A leucine set in a loop, just ahead of a helix bearing both hydrophobic and charged side chains, marked the site examined here. The target was a CobQ/CobB/MinD/ParA nucleotide binding domain-containing protein from Vibrio, and the binder was a helical minibinder of 93 residues.

Target sequence: MIITIGGCKGGPGKSTTTVNLAVGLSKQGRDVLVIDADDQLATSKWFSYRNEQLNVVEINHAIAEGNISQTLLNFRKKYEIVLVDVAGGRTIELEAALKVSDLVLCPFEPSQLDLNTFPDFIQLIESAKVYNPKLKERFFLNRCAPLVSLDNQLEVIDALRKMPEITLLDTRIYTNKYFGKTFPLGLGVLEVPEATKAQENFNELLEELRECV

Starting binder sequence: MSPDEIADILQDALDALEEEKQHLKDNPGGPEYEEEKAQFEANIAIVLKALDRYLAPISEDDAPDMGDPQYRRDYARMKRRARKIKAKVLALQ

Here is the predicted structure of the unmutated complex.
């Protein structure tokens, strides 16, 4: 199964989602490969930090760039789950990944900037479905703050009512310091016992994704 | 998109207000208290404004999705949840 983590723009939300999914799925006993297809290499840097950790589940990773479609198909023969972290926006890597992906998972922040770029990104996914009809999309709100981002979250919901081609997950990922604190350690929040609220929140996402992962 | 997502977002805002009130009760007095209390009161006003937006009547001209019976049921459920949330927010004042 090939899962692409994509977004309207760049930012740590994609790479944070990628590495925490990799940890969560690997702890469930799934055979996971992470492909870093973002030229910023944030996911690869997370793995370099993880090499310093003891007693963590082993997670395989590789770097890929350019027209990666065949590379992803070859890795799908060897791994149960191939997670692909691509740069935000329209890239060669994103387009190539969407041609072969089973799922594109799209974290996005509740902000006016994301709303303005959202139609073009959705259109890119819908265009990919013409060539890859099995492709499913799932969007979720990331970096939510229940009070600070309240108006923005409601504006996003109102805008999405006008876009019936979008599947928004029920789970929202809240801002939590442990997403930032664990990344430079090469850990996921599920590996840090004191990250109780972040673990519960991310486990809600994992549970909701069981229907398609 | 289900209208219940709106109620879920508003519920999360209520839960955050309840945590802020509990924090104020646990930490009375001092310069930080007055600043935190002012912020809490501002946050109540923000949440009440959002609740009132979704509790306002919707005309048929302004609600194109209301033609779907399932959407109407979900929207009515969202409004019932929002009314309960509003009652709890008012009680925090």
């Amino acid at each position: 199964m090939i899962i692409t983590i994509g977004g309207c723009k760049g930012g740590p939300g994609k790479s944070t989602t990628t590495v925490n999914l990799a940890v969560g799925l690997s702890k469930q006993g799934r055979d996971v490969l992470v492909i870093d297809a973002d030229d910023q290499l944030a996911t690869s840097k997370w793995f370099s930090y993880r090499n310093e950790q003891l007693n963590v589940v082993e997670i395989n990773h590789a770097i890929a760039e350019g027209n990666i479609s065949q590379t992803l198909l070859n890795f799908r023969k060897k791994y149960e789950i191939v997670l692909v972290d691509v740069a935000g926006g329209r890239t060669i890597e994103l387009e190539a990944a969407l041609k072969v992906s089973d799922l594109v998972l799209c974290p996005f922040e509740p902000s006016q900037l994301d709303l303005n770029t959202f139609p073009d990104f959705i259109q890119l996914i819908e265009s990919a479905k013409v060539y890859n009809p099995k492709l499913k999309e799932r969007f979720f709100l990331n970096r939510c703050a229940p009070l600070v981002s309240l108006d923005n979250q409601l504006e996003v919901i109102d805008a999405l009512r006008k876009m019936p081609e979008i599947t928004l997950l029920d789970t929202r990922i809240y801002t939590n310091k442990y997403f930032g604190k664990t990344f430079p350690l090469g850990l996921g929040v599920l590996e840090v016992p004191e990250a109780t609220k972040a673990q519960e929140n991310f486990n809600e996402l994992l549970e909701e994704l069981r229907e398609c992962v | 998109m289900s209208p219940d997502e709106i109620a879920d977002i508003l519920q999360d805002a209520l839960d955050a207000l309840e945590e802020e009130k509990q924090h104020l009760k646990d930490n009375p007095g001092g310069p930080e208290y007055e600043e935190e209390k002012a912020q809490f009161e501002a946050n109540i006003a923000i949440v009440l404004k959002a609740l009132d937006r979704y509790l306002a009547p919707i005309s048929e001209d302004d609600a194109p999705d209301m033609g779907d019976p399932q959407y109407r049921r979900d929207y009515a459920r969202m409004k019932r949840r929002a009314r309960k949330i509003k009652a709890k927010v008012l009680a925090l004042q």

Every structure and binding effect described here was predicted by computation, and none was measured. In each round, replacements were made in the best design so far, called the template, and the variant was compared with it. All target residues cited have numbers above 140, and lower numbers belong to the binder.

## Round 1: R53N

R53N replaced an arginine on binder helix 2 that formed a salt bridge with target D158. The replacement greatly weakened predicted affinity. The variant could not be placed reliably on the target. Asparagine is shorter and uncharged, so loss of the ion pair was the likely cause. The starting design remained the template.

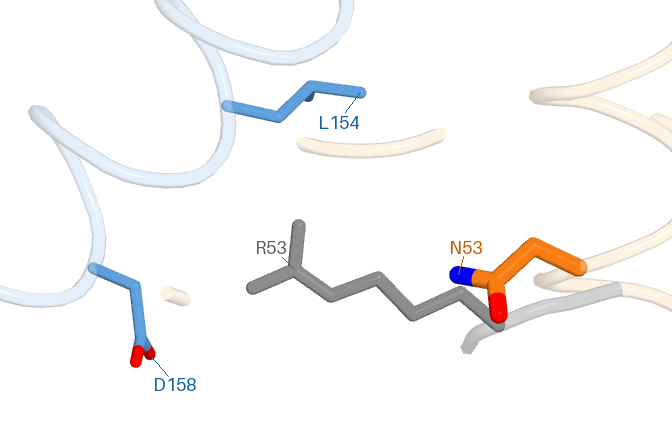
R53N, with the old side chain in gray, the new one in orange, and target L154 and D158 in blue. In every panel, a dashed line is a polar contact in that particular model; the text counts only contacts that most of the models share.

## Round 2: I9H

I9H altered a helix 1 isoleucine that lay against target Q153, L154, I157 and R172. Modelled binding deteriorated sharply, and the variant was set aside. No dependable bound arrangement emerged. A flat, polar imidazole probably suited this largely aliphatic surface less well than a branched hydrocarbon.

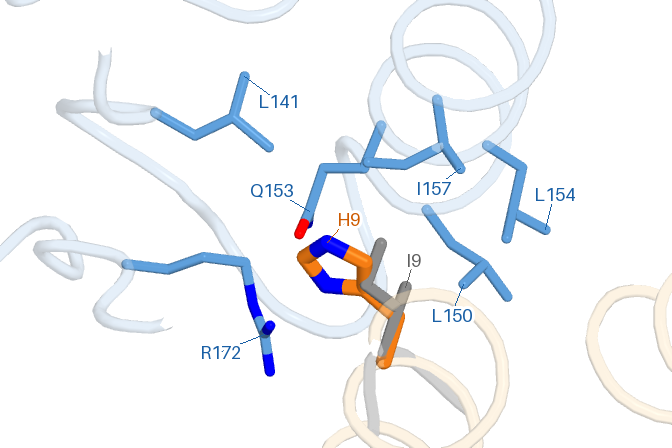
I9H laid onto the template's pose, among target L150, Q153, L154, I157 and R172.

## Round 3: Y54A

Y54A truncated a helix 2 tyrosine that rested on target L154 and hydrogen-bonded to D158. Swapping in alanine left a much weaker predicted binder, which was not kept. Its position on the target was uncertain, but a methyl group presumably could neither cover the leucine nor engage the carboxylate.

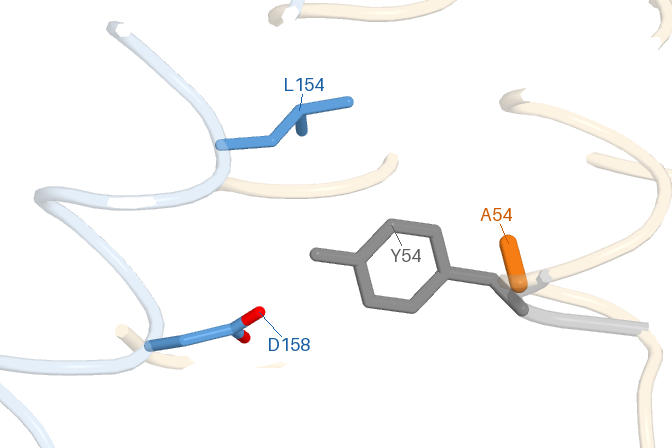
Y54A beside target L154 and D158.

## Round 4: A13W

A13W put tryptophan in place of a helix 1 alanine that touched target L150. Compared with the template, the variant showed a large loss of computed affinity and was dropped. The complex could not be modelled with confidence. The helix probably approached the target too closely here to admit an indole ring.

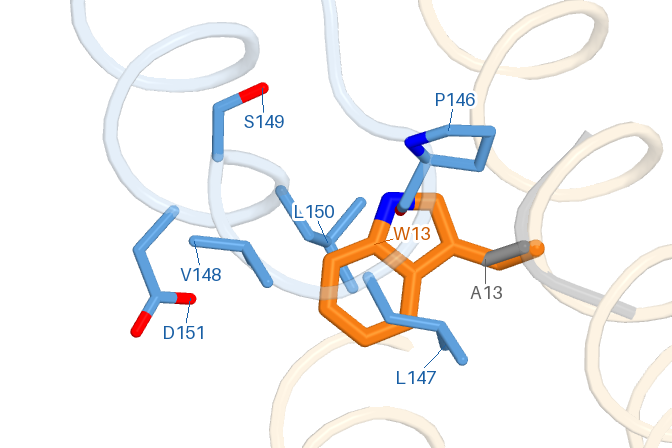
A13W laid onto the template's pose, with the target segment from P146 to D151.

## Round 5: I6L

I6L exchanged a helix 1 isoleucine, in contact with target I157, for its isomer. The replacement weakened predicted affinity and was not retained.

L6 only grazed target L154. Binder M1 gained contacts with L154 and D158 but left L168, and E5 paired with R161. Meanwhile, I9 lost Q153 and the salt bridge from R53 to D158 disappeared. Moving the side-chain branch outward apparently spoiled the fit against I157 and shifted neighbouring contacts.

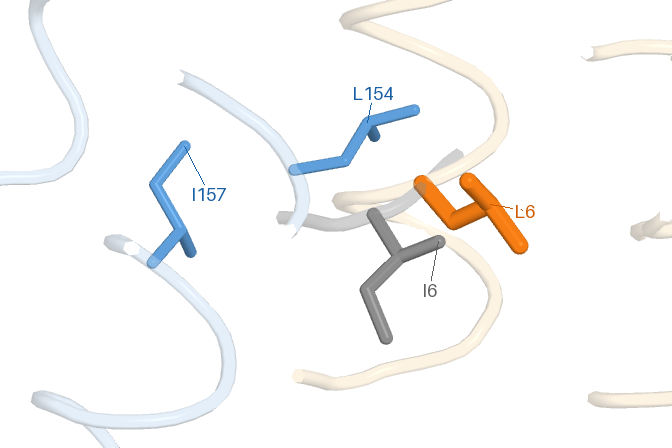
I6L near target L154 and I157.

## Round 6: N43D

N43D introduced a negative charge on helix 2, where asparagine lay against target L147. Modelled binding held about steady, and the template was unchanged. D43 kept the leucine contact, although binder Y71 lost its hydrogen bond to target R161. The similar shapes of aspartate and asparagine probably explained the tolerance.

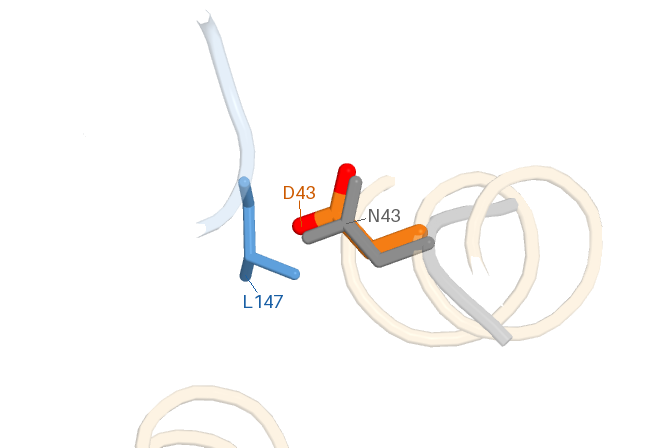
N43D next to target L147.

## Round 7: L17M

L17M changed a helix 1 leucine that also contacted target L147. With methionine swapped in, the design was expected to be a far weaker binder and was discarded. It adopted no well-defined position on the target. Methionine is hydrophobic but unbranched and more flexible, which suggested that the shape of leucine mattered here.

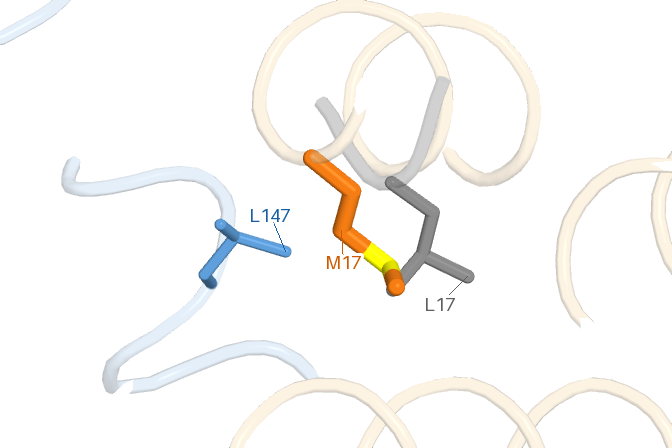
L17M opposite target L147.

## Round 8: D12L and I46V

D12L removed a helix 1 aspartate that formed a salt bridge with target R172 and a hydrogen bond with Y174. I46V shortened a helix 2 residue in marginal contact with L150. Relative to the template, the pair showed a large loss of predicted affinity and was not carried forward.

No trustworthy complex was obtained. Leucine cannot make the polar interactions of aspartate, which offered the likelier explanation, but the two replacements were not tested separately.

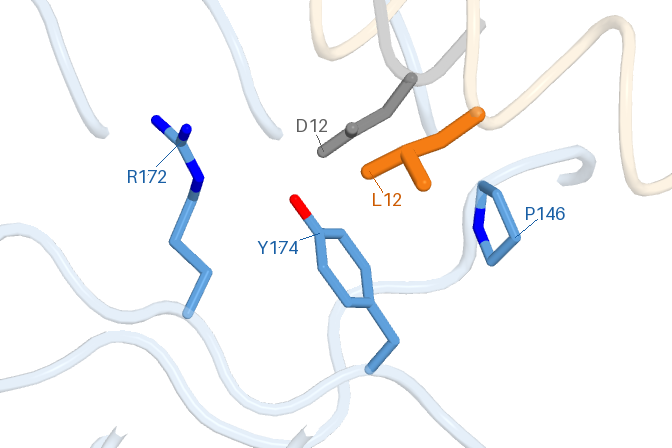
D12L with target P146, R172 and Y174.

## Round 9: S2Q and D65F

S2Q lengthened a serine at the start of helix 1 that had no persistent target contact. D65F replaced a binder loop aspartate that was salt-bridged to target R161. Together they improved predicted affinity, and the variant became the template.

Q2 reached target I157 and R161, and F65 lay against R161. Binder E5 gained contact with I157 and A16 with P146, while M1 lost L168 and D61 came near the like-charged D158. Added packing around R161, whose long side chain can support an aromatic ring, may have outweighed the lost ion pair. Neither replacement could be credited alone.

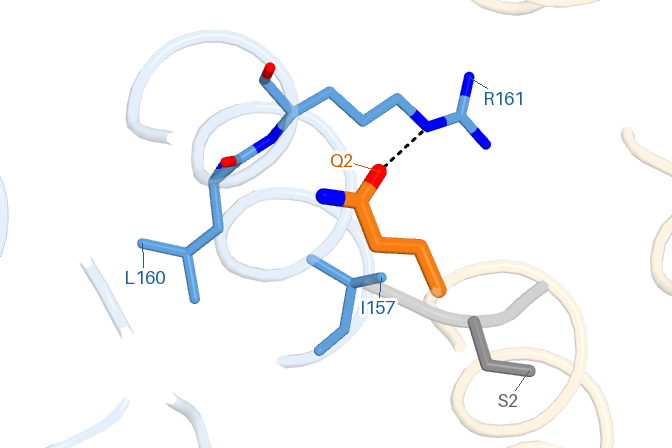
S2Q with target I157, L160 and R161.

## Round 10: Q2R and A13I

Q2R changed the new glutamine lying on target I157 and R161, and A13I enlarged the alanine facing L150. Computed binding deteriorated severely, so the template stood. The variant's contacts could not be assigned reliably. Crowding at position 13 would be consistent with A13W, although repulsion between binder R2 and target R161 could also have contributed.

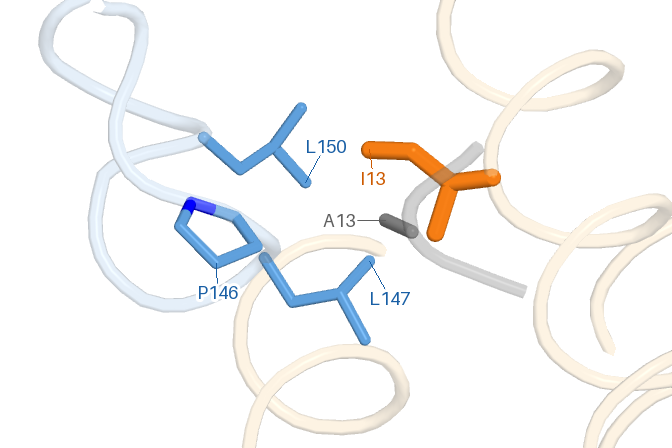
A13I with target P146, L147 and L150.

## Round 11: E5R

E5R reversed the charge of a helix 1 glutamate that touched target I157 and sat close to the similarly acidic D170. Swapping in arginine produced a much stronger predicted binder, which became the template.

R5 formed a salt bridge with D170, lay along I157 and L168, and hydrogen-bonded to the target backbone at L168 and L169. A salt bridge between binder E19 and target K197 was lost. The gain probably came from turning repulsion into attraction, using a side chain long enough to cross the hydrophobic residues and reach the loop's carbonyl groups.

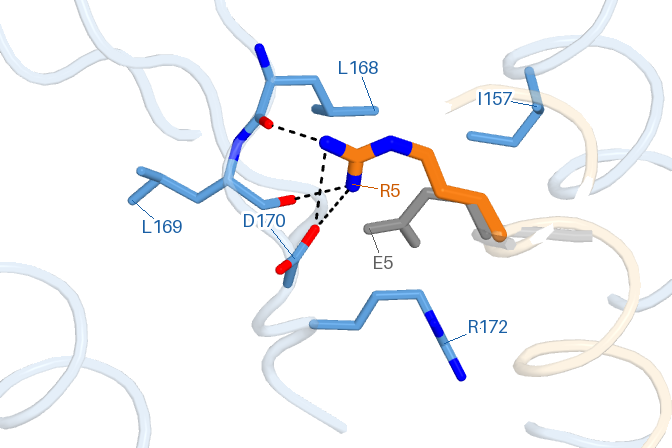
E5R with target I157, L168, L169, D170 and R172.

## Round 12: M1R and R5G

M1R replaced the binder's first residue, which by then had no lasting target contact. R5G removed the side chain that engaged target I157, L168, L169 and D170. Against the template, this variant showed a loss of modelled affinity and was not kept.

R1 merely brushed L168, G5 scarcely reached R172, and binder I6 lost a contact with L154. Removal of the R5 interactions was the likely cause, perhaps compounded by glycine's low helix propensity, although an effect of M1R could not be excluded.

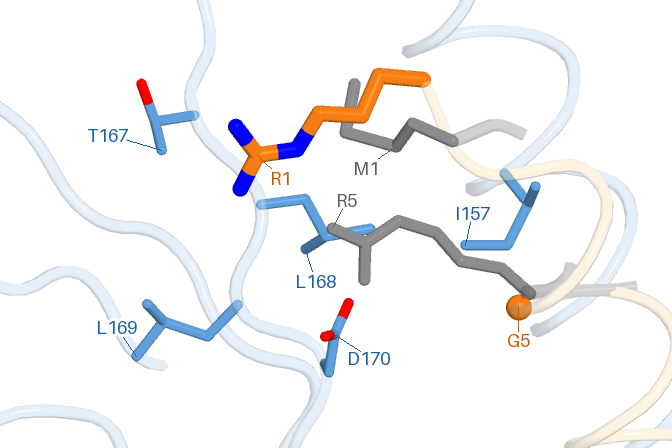
R5G and M1R with target I157 and the segment from T167 to D170.

## Round 13: D12N and E19A

D12N neutralised the aspartate that paired with target R172 and both touched and hydrogen-bonded to Y174. E19A, farther along helix 1, shortened a glutamate in slight contact with K197. The combination weakened predicted affinity, and the template was retained.

N12 preserved the interactions with Y174 but not the salt bridge, and A19 had no stable partner. This pointed to a role for the negative charge at position 12, though the share due to E19A remained unresolved.

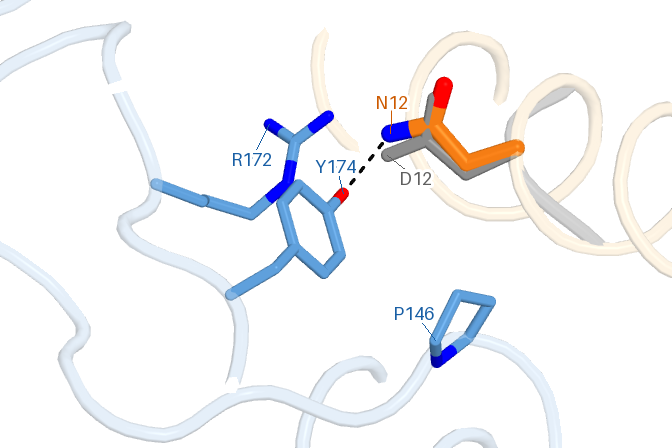
D12N with target P146, R172 and Y174.

## Round 14: Y54L

Y54L placed an aliphatic residue where the helix 2 tyrosine met target L154 and hydrogen-bonded to D158. Modelled binding deteriorated, and tyrosine was kept. L54 made no sustained target contact, and neighbouring R53 lost its salt bridge to D158, although E19 regained K197. As with alanine, the lack of a polar group able to reach D158 seemed responsible.

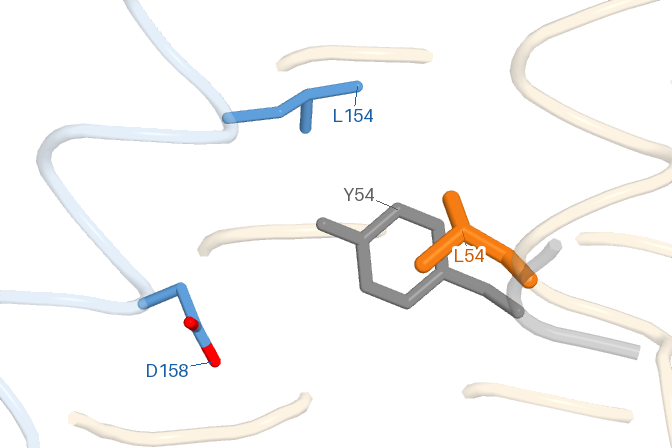
Y54L beside target L154 and D158.

## Round 15: A13R

A13R introduced a long, charged side chain at the helix 1 alanine adjoining target L150. The swap left a far weaker predicted binder, which was discarded. No bound geometry could be established with confidence. Aromatic, branched and flexible residues here had all accompanied large losses, two of them as single replacements, so limited space was the simplest interpretation.

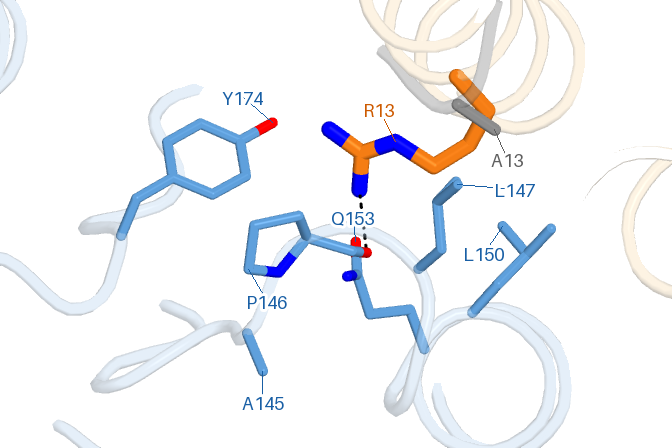
A13R among target P146, L147, L150, Q153 and Y174.

## Round 16: Y54R

Y54R substituted arginine for the tyrosine that contacted target L154 and D158. Compared with the template, the variant showed essentially no change in computed affinity, and Y54 stayed. R54 gave up the L154 contact but formed a salt bridge with D158. Read alongside alanine and leucine, this suggested that the position needed a long side chain able to engage that carboxylate, through either a hydroxyl or a positive charge.

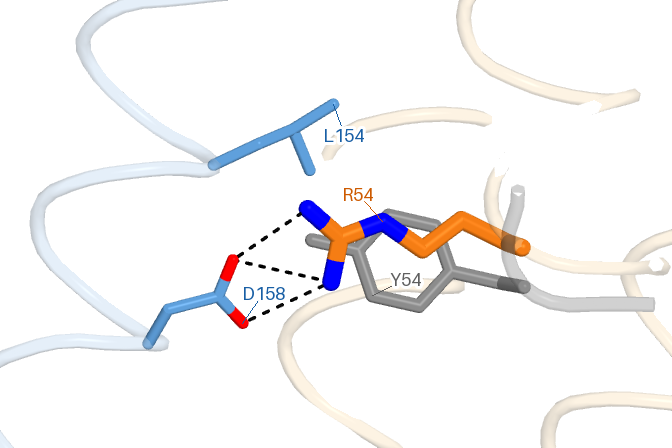
Y54R beside target L154 and D158.

## Round 17: D12W and N43W

D12W replaced the helix 1 partner of target R172 and Y174, and N43W replaced the helix 2 asparagine resting on L147. The two tryptophans weakened predicted affinity and were not adopted.

W12 spread over target C144, A145, P146, Q153 and Y174, and W43 touched L147 and V148. However, the salt bridge and hydrogen bond at position 12 were gone, and binder I9 lost contact with R172. Broader packing apparently did not make up for these interactions, although either replacement could have contributed to the decline.

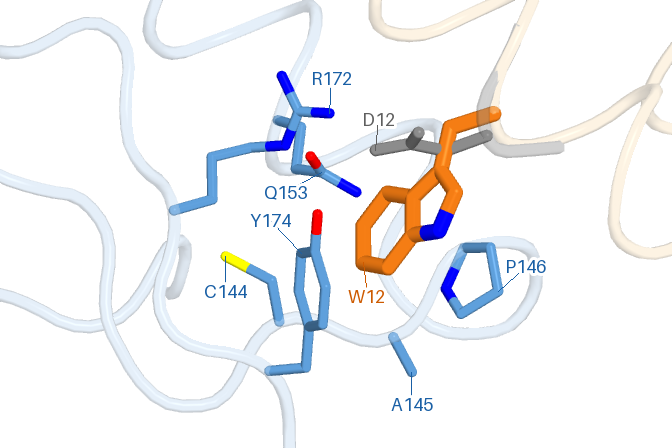
D12W among target C144, A145, P146, Q153, R172 and Y174.

## Round 18: M1S

M1S put a small polar residue in place of the binder's N-terminal methionine, which had no consistent target contact in the template. Modelled binding improved, and the replacement was carried forward.

S1 likewise found no stable partner. Elsewhere, E19 formed its salt bridge with target K197, and R5 lost its hydrogen bond to the L169 backbone. Serine may have suited the exposed start of the helix better, but the contacts did not clearly explain the gain.

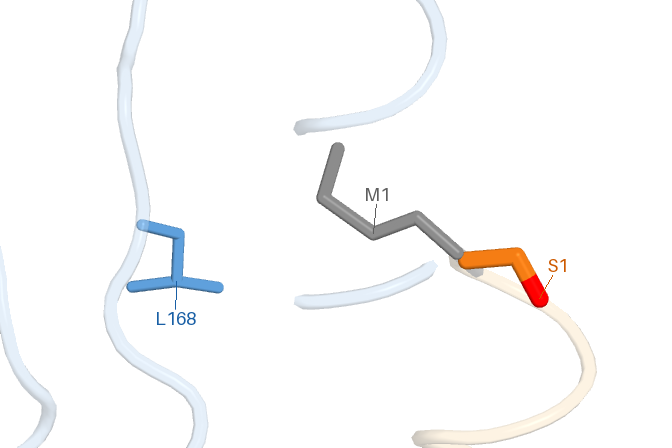
M1S shown with target L168.

## The final design and what the predictions favored

The best design overall was that of round 18. It carried M1S, S2Q, E5R and D65F, and its predicted binding was far better than that of the start, with a confidently modelled interface.

Final binder sequence: SQPDRIADILQDALDALEEEKQHLKDNPGGPEYEEEKAQFEANIAIVLKALDRYLAPISEDDAPFMGDPQYRRDYARMKRRARKIKAKVLALQ

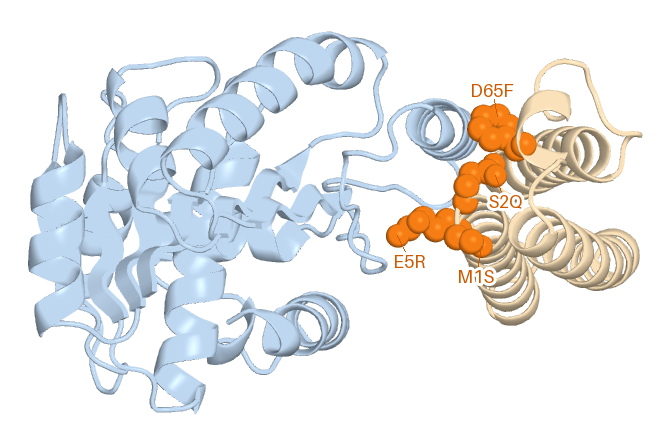
The final complex, with the target in pale blue, the binder in pale orange and the side chains that differ from the start as orange spheres.

The predictions favored a closely fitted hydrophobic face on binder helix 1, laid across target L147, L150, L154 and I157. Isoleucine was preferred at positions 6 and 9, a small alanine at 13, and leucine at 17. Binder L10, A16 and N43 completed this surface, and position 43 tolerated aspartate.

Around that face, the predictions favored partners for the target's charges. These were arginine at binder position 5 for D170 and the adjacent backbone, arginine at 53 and tyrosine or arginine at 54 for D158, and, on the evidence of paired replacements, aspartate at 12 for R172 and Y174. Glutamine at 2 and phenylalanine at 65 were favored jointly around target R161, and serine was preferred to methionine at the N terminus.

The changes to avoid, by the same predictions, were bulk at position 13, a polar ring at 9, an acidic residue facing target D170, and the exchange of polar partners of D158 or R172 for hydrophobic ones. Even conservative replacements at 6 and 17 were disfavored, so the hydrophobic face appeared to need matching shape as well as nonpolar character.